Student: What is the target, and where does the binder sit?

Tutor: It is a MoaD/ThiS family protein from a Candidatus Lokiarchaeota archaeon. The site spans exposed strands, neighbouring loops and a short helical stretch.

Student: Here is the target sequence: MEKIKISVKFFAYLSDYVDDSILEIELIEGASISNLLDFLCKSYSIQDILFDNHEKLKSWVSILKNGREIHFLEGLKTKLKNGDEIAIFPPVAGG

And here is the starting design, a 93-residue minibinder: GLSDVFEEEVPEEAILEARSKKGELLSFSLYVKIEAGAESAMARVFLKDENGTVEAEVRVLSVPASKVKSAKEAIELLREQAREAVEEFAAQQ

The two are predicted to dock like this:
Amino acid sequence: MEKIKISVKFFAYLSDYVDDSILEIELIEGASISNLLDFLCKSYSIQDILFDNHEKLKSWVSILKNGREIHFLEGLKTKLKNGDEIAIFPPVAGG
Amino acid sequence: GLSDVFEEEVPEEAILEARSKKGELLSFSLYVKIEAGAESAMARVFLKDENGTVEAEVRVLSVPASKVKSAKEAIELLREQAREAVEEFAAQQ
């Protein structure tokens, strides 16, 4: 199966949960933002920061693909391509 | 309780620019997020590099539904606050 490489930056207090300023993540070709988040939540134990008790993304979380907020794309179903840069910001109050 | 001020989800974006004290032109993105029935309208301001990549979050802004009559009014306030935030940020660069 073909793989893609995605770079991920965690911003604000979310960066305290990782040691690197930029992470490189491998996913299967055709992966979406949702697939990336599933991987990240398992790898870095950040589920409760990003998702509410109903497994929905908290409204104060921001996710940008190549500088564009995913609300203006296809949301969590937005497809990823090799070389995409993802920025993730946690809720403001540290939720 | 759901607010009738914010009747539907309203995503809004804008590009802002400001000059630093040294004359450098800085580029920013404003993203507004208003969810139906929300108690507040929210926005984030990001600093962008020359390639459009996010370098930093400059500010998070909010306007309570109780202080506005519509999503349009909330967006106008958020844009004004965002303008002030980018000018303040740029003045420190």

How do they meet?

Tutor: All structures and outcomes here are computed predictions, untested by experiment. The binder's first two strands face target R68, E69 and F72, while its third and fourth cover target W60, L64 and F89. Every edit is to the binder, and each candidate is compared with the working design, the best so far.

Student: What does E13W+F46S do?

Tutor: The modelled interaction gets weaker, and the binder has no reliable placement. Binder E13, on the first strand, had a salt bridge to target R68, and F46, on the third, lay against target L64 and F89. Losing either the charge or the hydrophobic cover could be responsible.

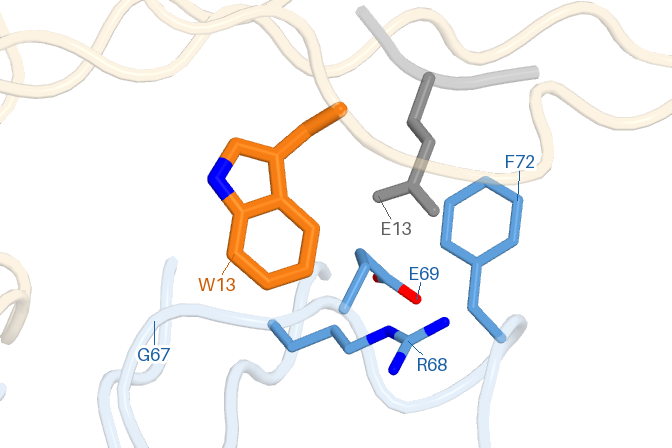
E13W with target G67, R68, E69 and F72, showing the old side chain in gray, the new in orange and target residues in blue. Throughout, dashed lines are the polar contacts of just the one model drawn; the text goes by what most predictions agree on, which may be fewer bonds.

Student: And P11E, on the first strand?

Tutor: The modelled interaction is essentially unchanged. Proline rested against target F72, and glutamate reaches H71 as well, while binder E9 loses its hydrogen bond to H71. We keep proline.

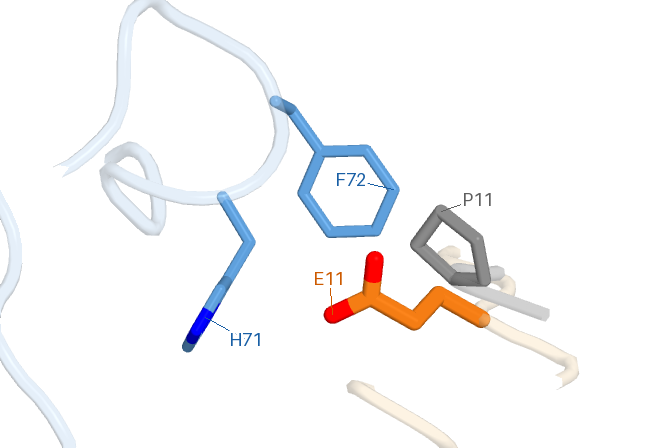
P11E beside target H71 and F72.

Student: What about E13I+M42N?

Tutor: This weakens the modelled interaction, leaving the binder's position uncertain. Isoleucine cannot pair with target R68, and asparagine is shorter and more polar than the third-strand methionine that lay against target S59 and W60. The pair doesn't reveal which edit matters.

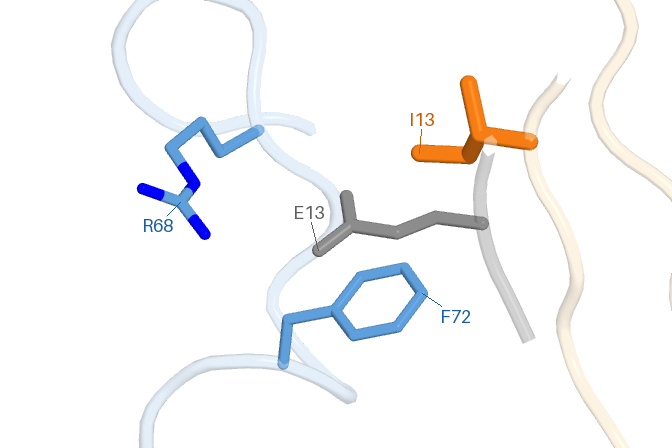
E13I beside target R68 and F72.

Student: How does V60I fare, on the fourth strand?

Tutor: The modelled interaction holds steady. Valine touched target W60 and V92, whereas the larger isoleucine keeps only V92. The extra carbon brings no evident benefit, so valine stays.

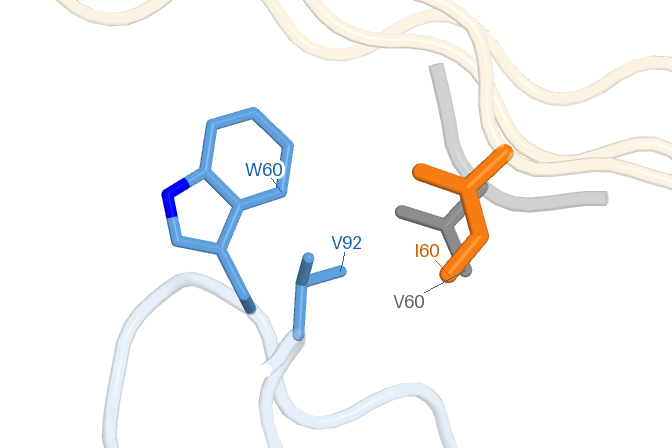
Binder edit V60I with target W60 and V92.

Student: And K48S, on the third strand?

Tutor: It makes no real difference to the modelled interaction. Lysine hydrogen-bonded to the backbone of target G67, and the short serine finds no lasting partner. That bond seems dispensable in this design, though the edit isn't adopted.

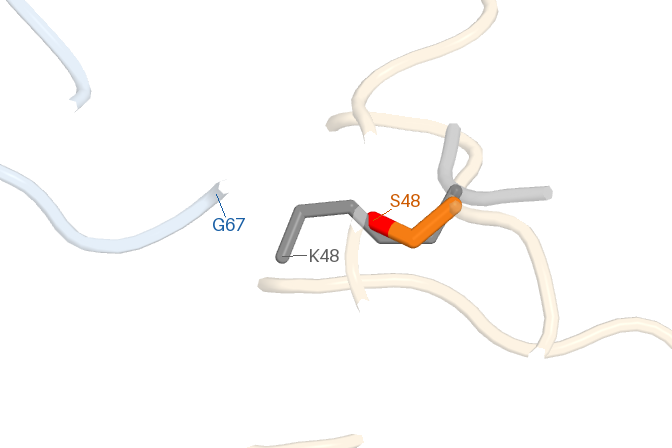
K48S near target G67.

Student: What happens with the binder's S62M?

Tutor: The modelled interaction stays level. This fourth-strand position leans on target W60 with either side chain, so the longer, greasier methionine gains no new partner.

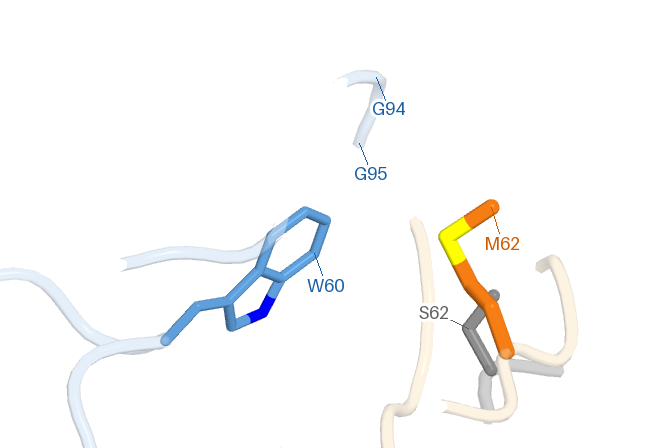
Binder edit S62M with target W60, G94 and G95.

Student: And Y31F+S62F?

Tutor: Again the modelled interaction is about the same. On the second strand, binder F31 keeps tyrosine's contacts with target E69 and F72, suggesting the hydroxyl is not essential at this stage. Binder F62 leaves target W60 for the tail, V92 through G95. Neither edit is kept.

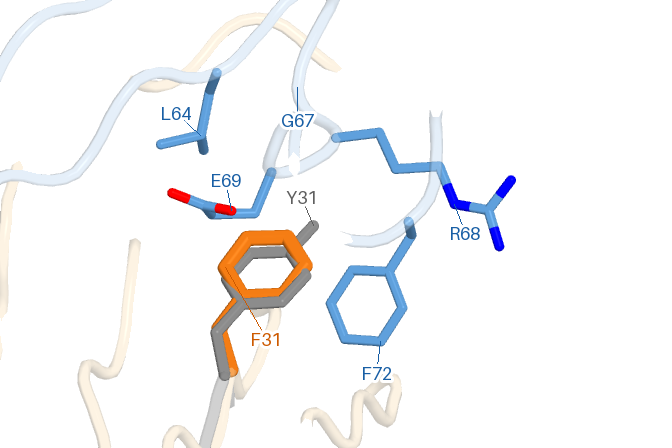
Y31F among target L64, G67, R68, E69 and F72.

Student: What does E35D do, in a binder loop?

Tutor: It leaves the modelled interaction much as it was. Glutamate only grazed target S59, and aspartate hydrogen-bonds to it. An exposed hydrogen bond competes with water, which may be why it adds little.

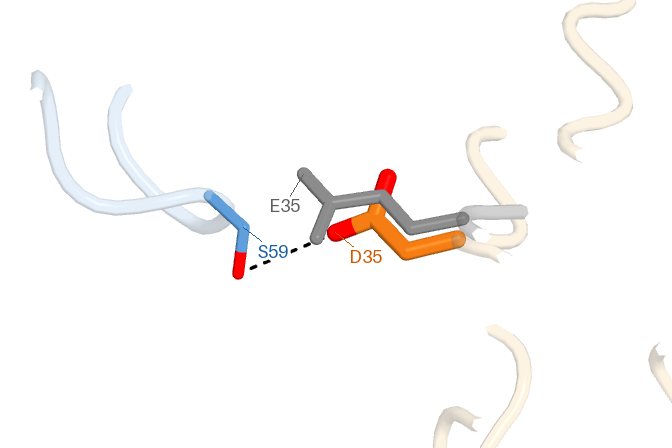
E35D beside target S59.

Student: How about P11H?

Tutor: The modelled interaction gets much stronger, and this becomes the working design. Histidine lies against both target H71 and F72, where proline met only F72. Binder V54 also reaches target L64, and T53 settles against target E85, though binder E9 loses its bond to H71. Glutamate at 11 reached the same two rings without benefit, so I infer that histidine's own flat ring suits this aromatic patch.

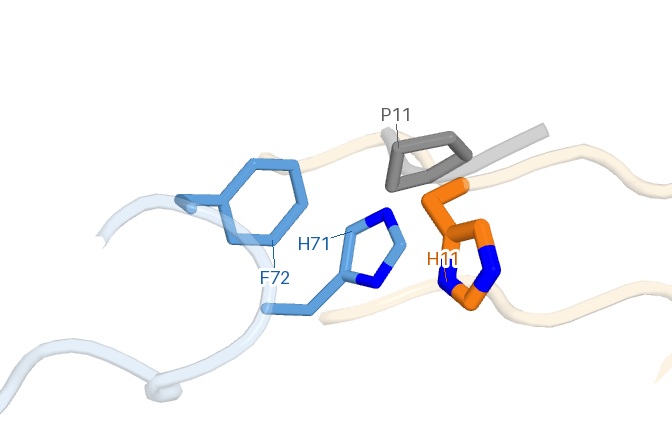
P11H beside target H71 and F72.

Student: What does E13Q do from there?

Tutor: It makes the modelled interaction weaker. Glutamine still touches target F72, but the salt bridge to R68 is gone. Binder K33 also loses target W60, and K48 loses target G67. Since glutamine is nearly glutamate's shape, this points to the negative charge as important. E13 stays.

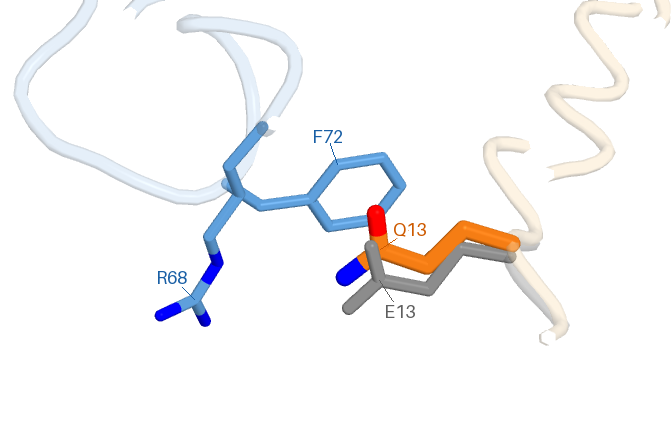
E13Q beside target R68 and F72.

Student: And M42L?

Tutor: There is no appreciable shift in the modelled interaction. Leucine rests on target W60 as methionine did, and binder E35 now touches that ring too. Either hydrophobic side chain seems adequate, and methionine remains.

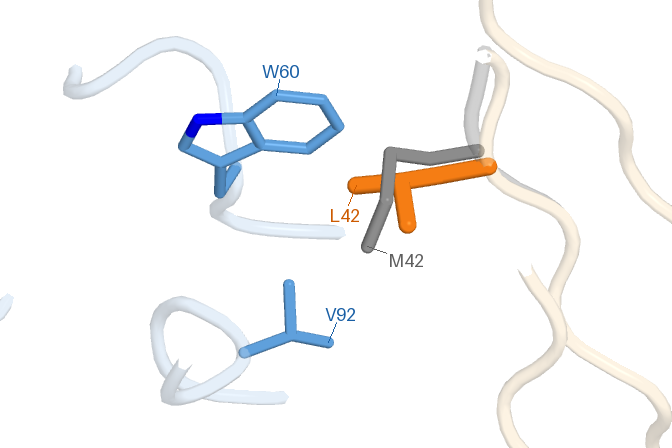
M42L with target W60 and V92.

Student: What about the loop edits E35P+T53N?

Tutor: Together they strengthen the modelled interaction, and both enter the working design. Binder E35, which by now hydrogen-bonds to target S59, gives way to a proline lying against target W60. Binder N53 keeps threonine's hydrogen bond to target E85, and M42 gains target V92. Proline often sits well against aromatic rings and may stiffen the loop, but neither edit appears alone, so the credit can't be divided.

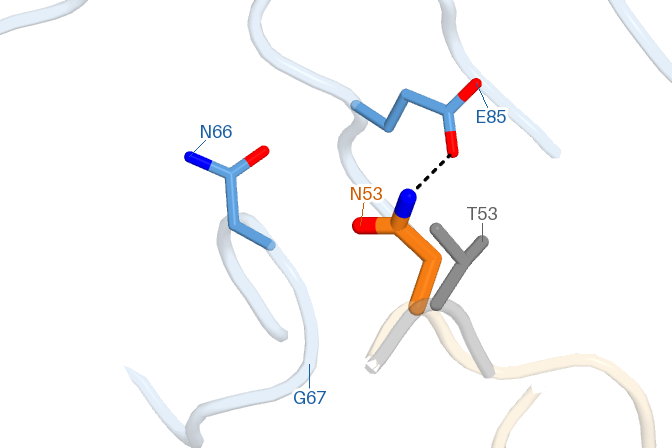
T53N with target N66, G67 and E85.

Student: And K48L?

Tutor: The modelled interaction comes out weaker, so lysine stays. Leucine cannot make lysine's hydrogen bond to the backbone of target G67, and scarcely reaches that residue. Yet serine lost the bond harmlessly in the starting design. Perhaps a hydrophobic group is unwelcome at this polar edge, or the bond matters more now.

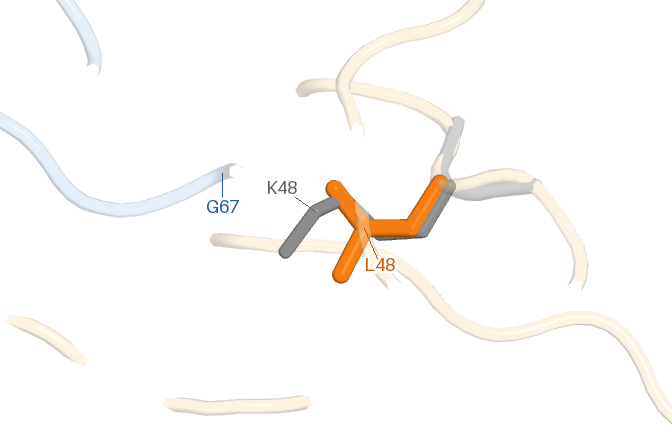
K48L near target G67.

Student: How does E12V fare, on the first strand?

Tutor: The modelled interaction is little affected. Both side chains only brush target F72, so this position appears peripheral. We keep glutamate.

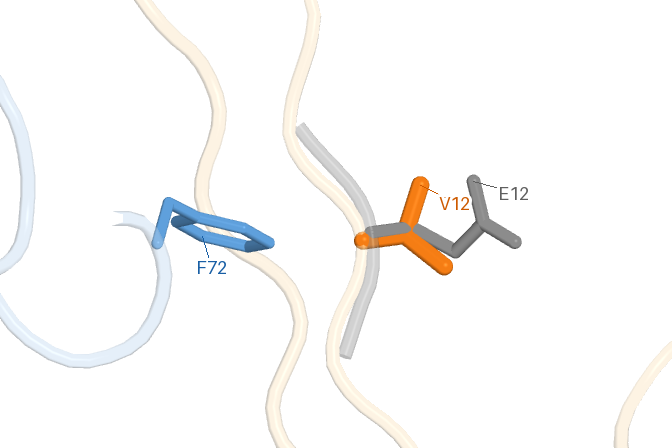
E12V near target F72.

Student: And V54Q, in a loop?

Tutor: The modelled interaction ends up about even. Valine nestled among target F11, L64, A87 and F89. Glutamine gives up F11 and A87 but hydrogen-bonds to the backbone of G67. Binder Y31 gains bonds to that same loop, while K48 loses its hold there. The gains and losses may cancel, and valine stays.

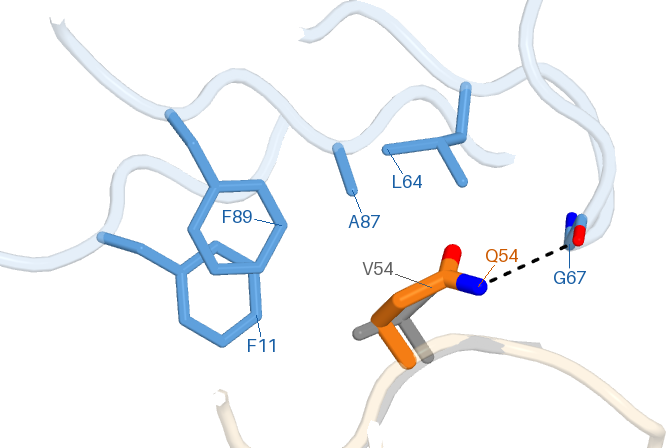
V54Q among target F11, L64, G67, A87 and F89.

Student: What comes of E13Y+E57L?

Tutor: A much weaker modelled interaction. Tyrosine retains target F72 but has no salt bridge to R68. On the fourth strand, leucine touches target F89 as glutamate did, while binder V54 loses F89 and K33 loses target W60. The missing charge at 13 fits the E13Q result, although E57L may contribute.

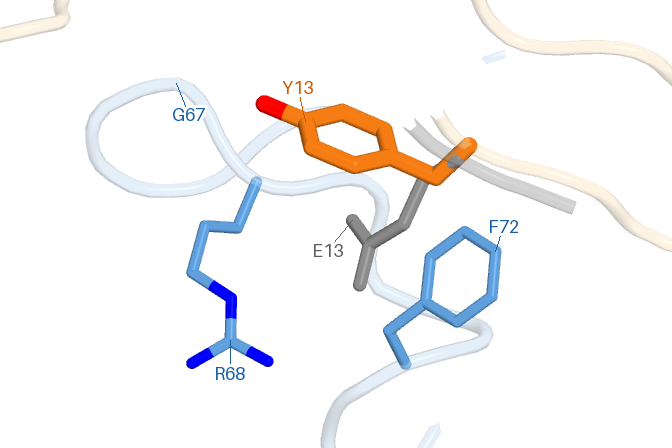
E13Y with target G67, R68 and F72.

Student: And E9K+E13D?

Tutor: The modelled interaction gets far weaker here too. Binder loop position 9 hardly meets target H71 with either side chain, and aspartate keeps both the R68 salt bridge and the F72 contact, so the contacts don't explain the drop. The shorter aspartate might strain the pairing, or lysine might be unfavorable near positive target R68. Neither edit is kept.

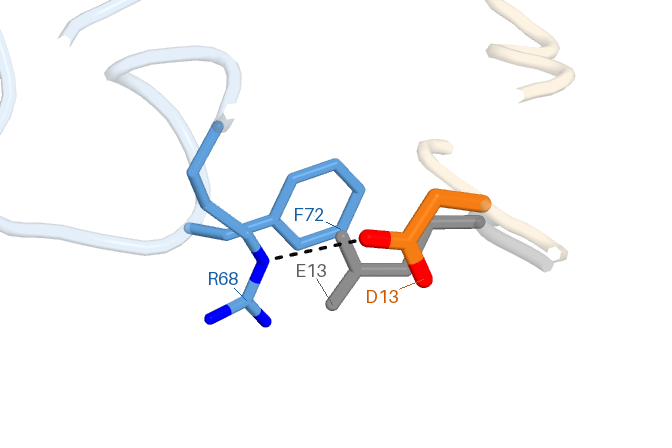
E13D beside target R68 and F72.

Student: What does F46L do?

Tutor: It gives a stronger modelled interaction and joins the working design. Leucine covers target L64 and F89 just as phenylalanine did. Binder Y31 gains contact with target L64 and R68 and a hydrogen bond to the backbone of G67, although a few contacts fade, including binder V54 with target L64. Plausibly the smaller side chain preserves the hydrophobic cover while letting Y31 settle closer.

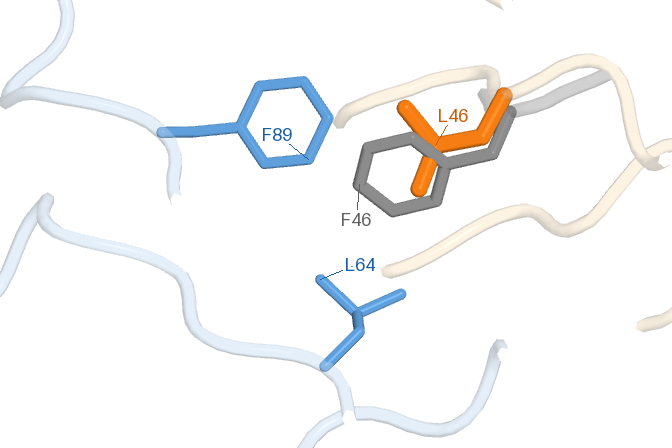
F46L against target L64 and F89.

Student: Which design is best overall?

Tutor: The one carrying P11H+E35P+F46L+T53N. Its modelled interaction is far stronger than the starting design's, and its interface is confidently predicted. Its sequence is: GLSDVFEEEVHEEAILEARSKKGELLSFSLYVKIPAGAESAMARVLLKDENGNVEAEVRVLSVPASKVKSAKEAIELLREQAREAVEEFAAQQ

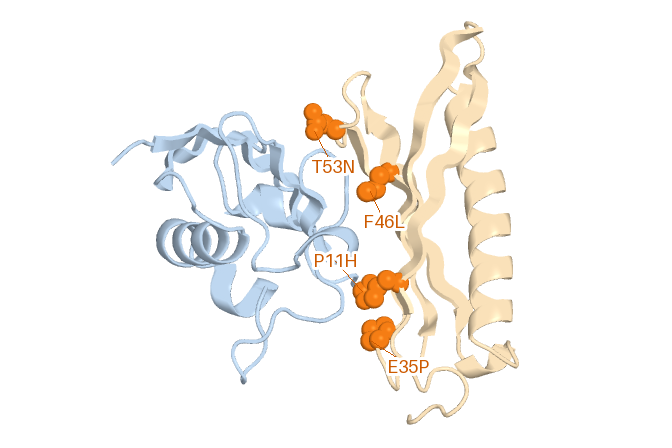
The final complex, with the target in pale blue, the binder in pale orange and side chains that differ from the start as orange spheres.

Student: So what does this target want from a binder?

Tutor: The predictions favor histidine at binder position 11, against target H71 and F72, and glutamate at 13, paired with target R68. In the middle they favor leucine at 46 over target L64 and F89, with binder Y31 hydrogen-bonding to the backbone of target G67 and E69. Near target W60, methionine or leucine serves at binder 42. Proline at 35 is favored jointly with asparagine at 53, which bonds to target E85. Binder K33 and R44 also hydrogen-bond to the target backbone around W60, but no candidate tests them.

The predictions argue against replacing binder E13, since every candidate that does so has a weaker modelled interaction, though only E13Q isolates the position. They also disfavor leucine at 48. Small or polar replacements at 42 and 46 remain suspect but unproven, because each comes with an edit at 13. Extra bulk at binder 60 or 62 brings no predicted gain.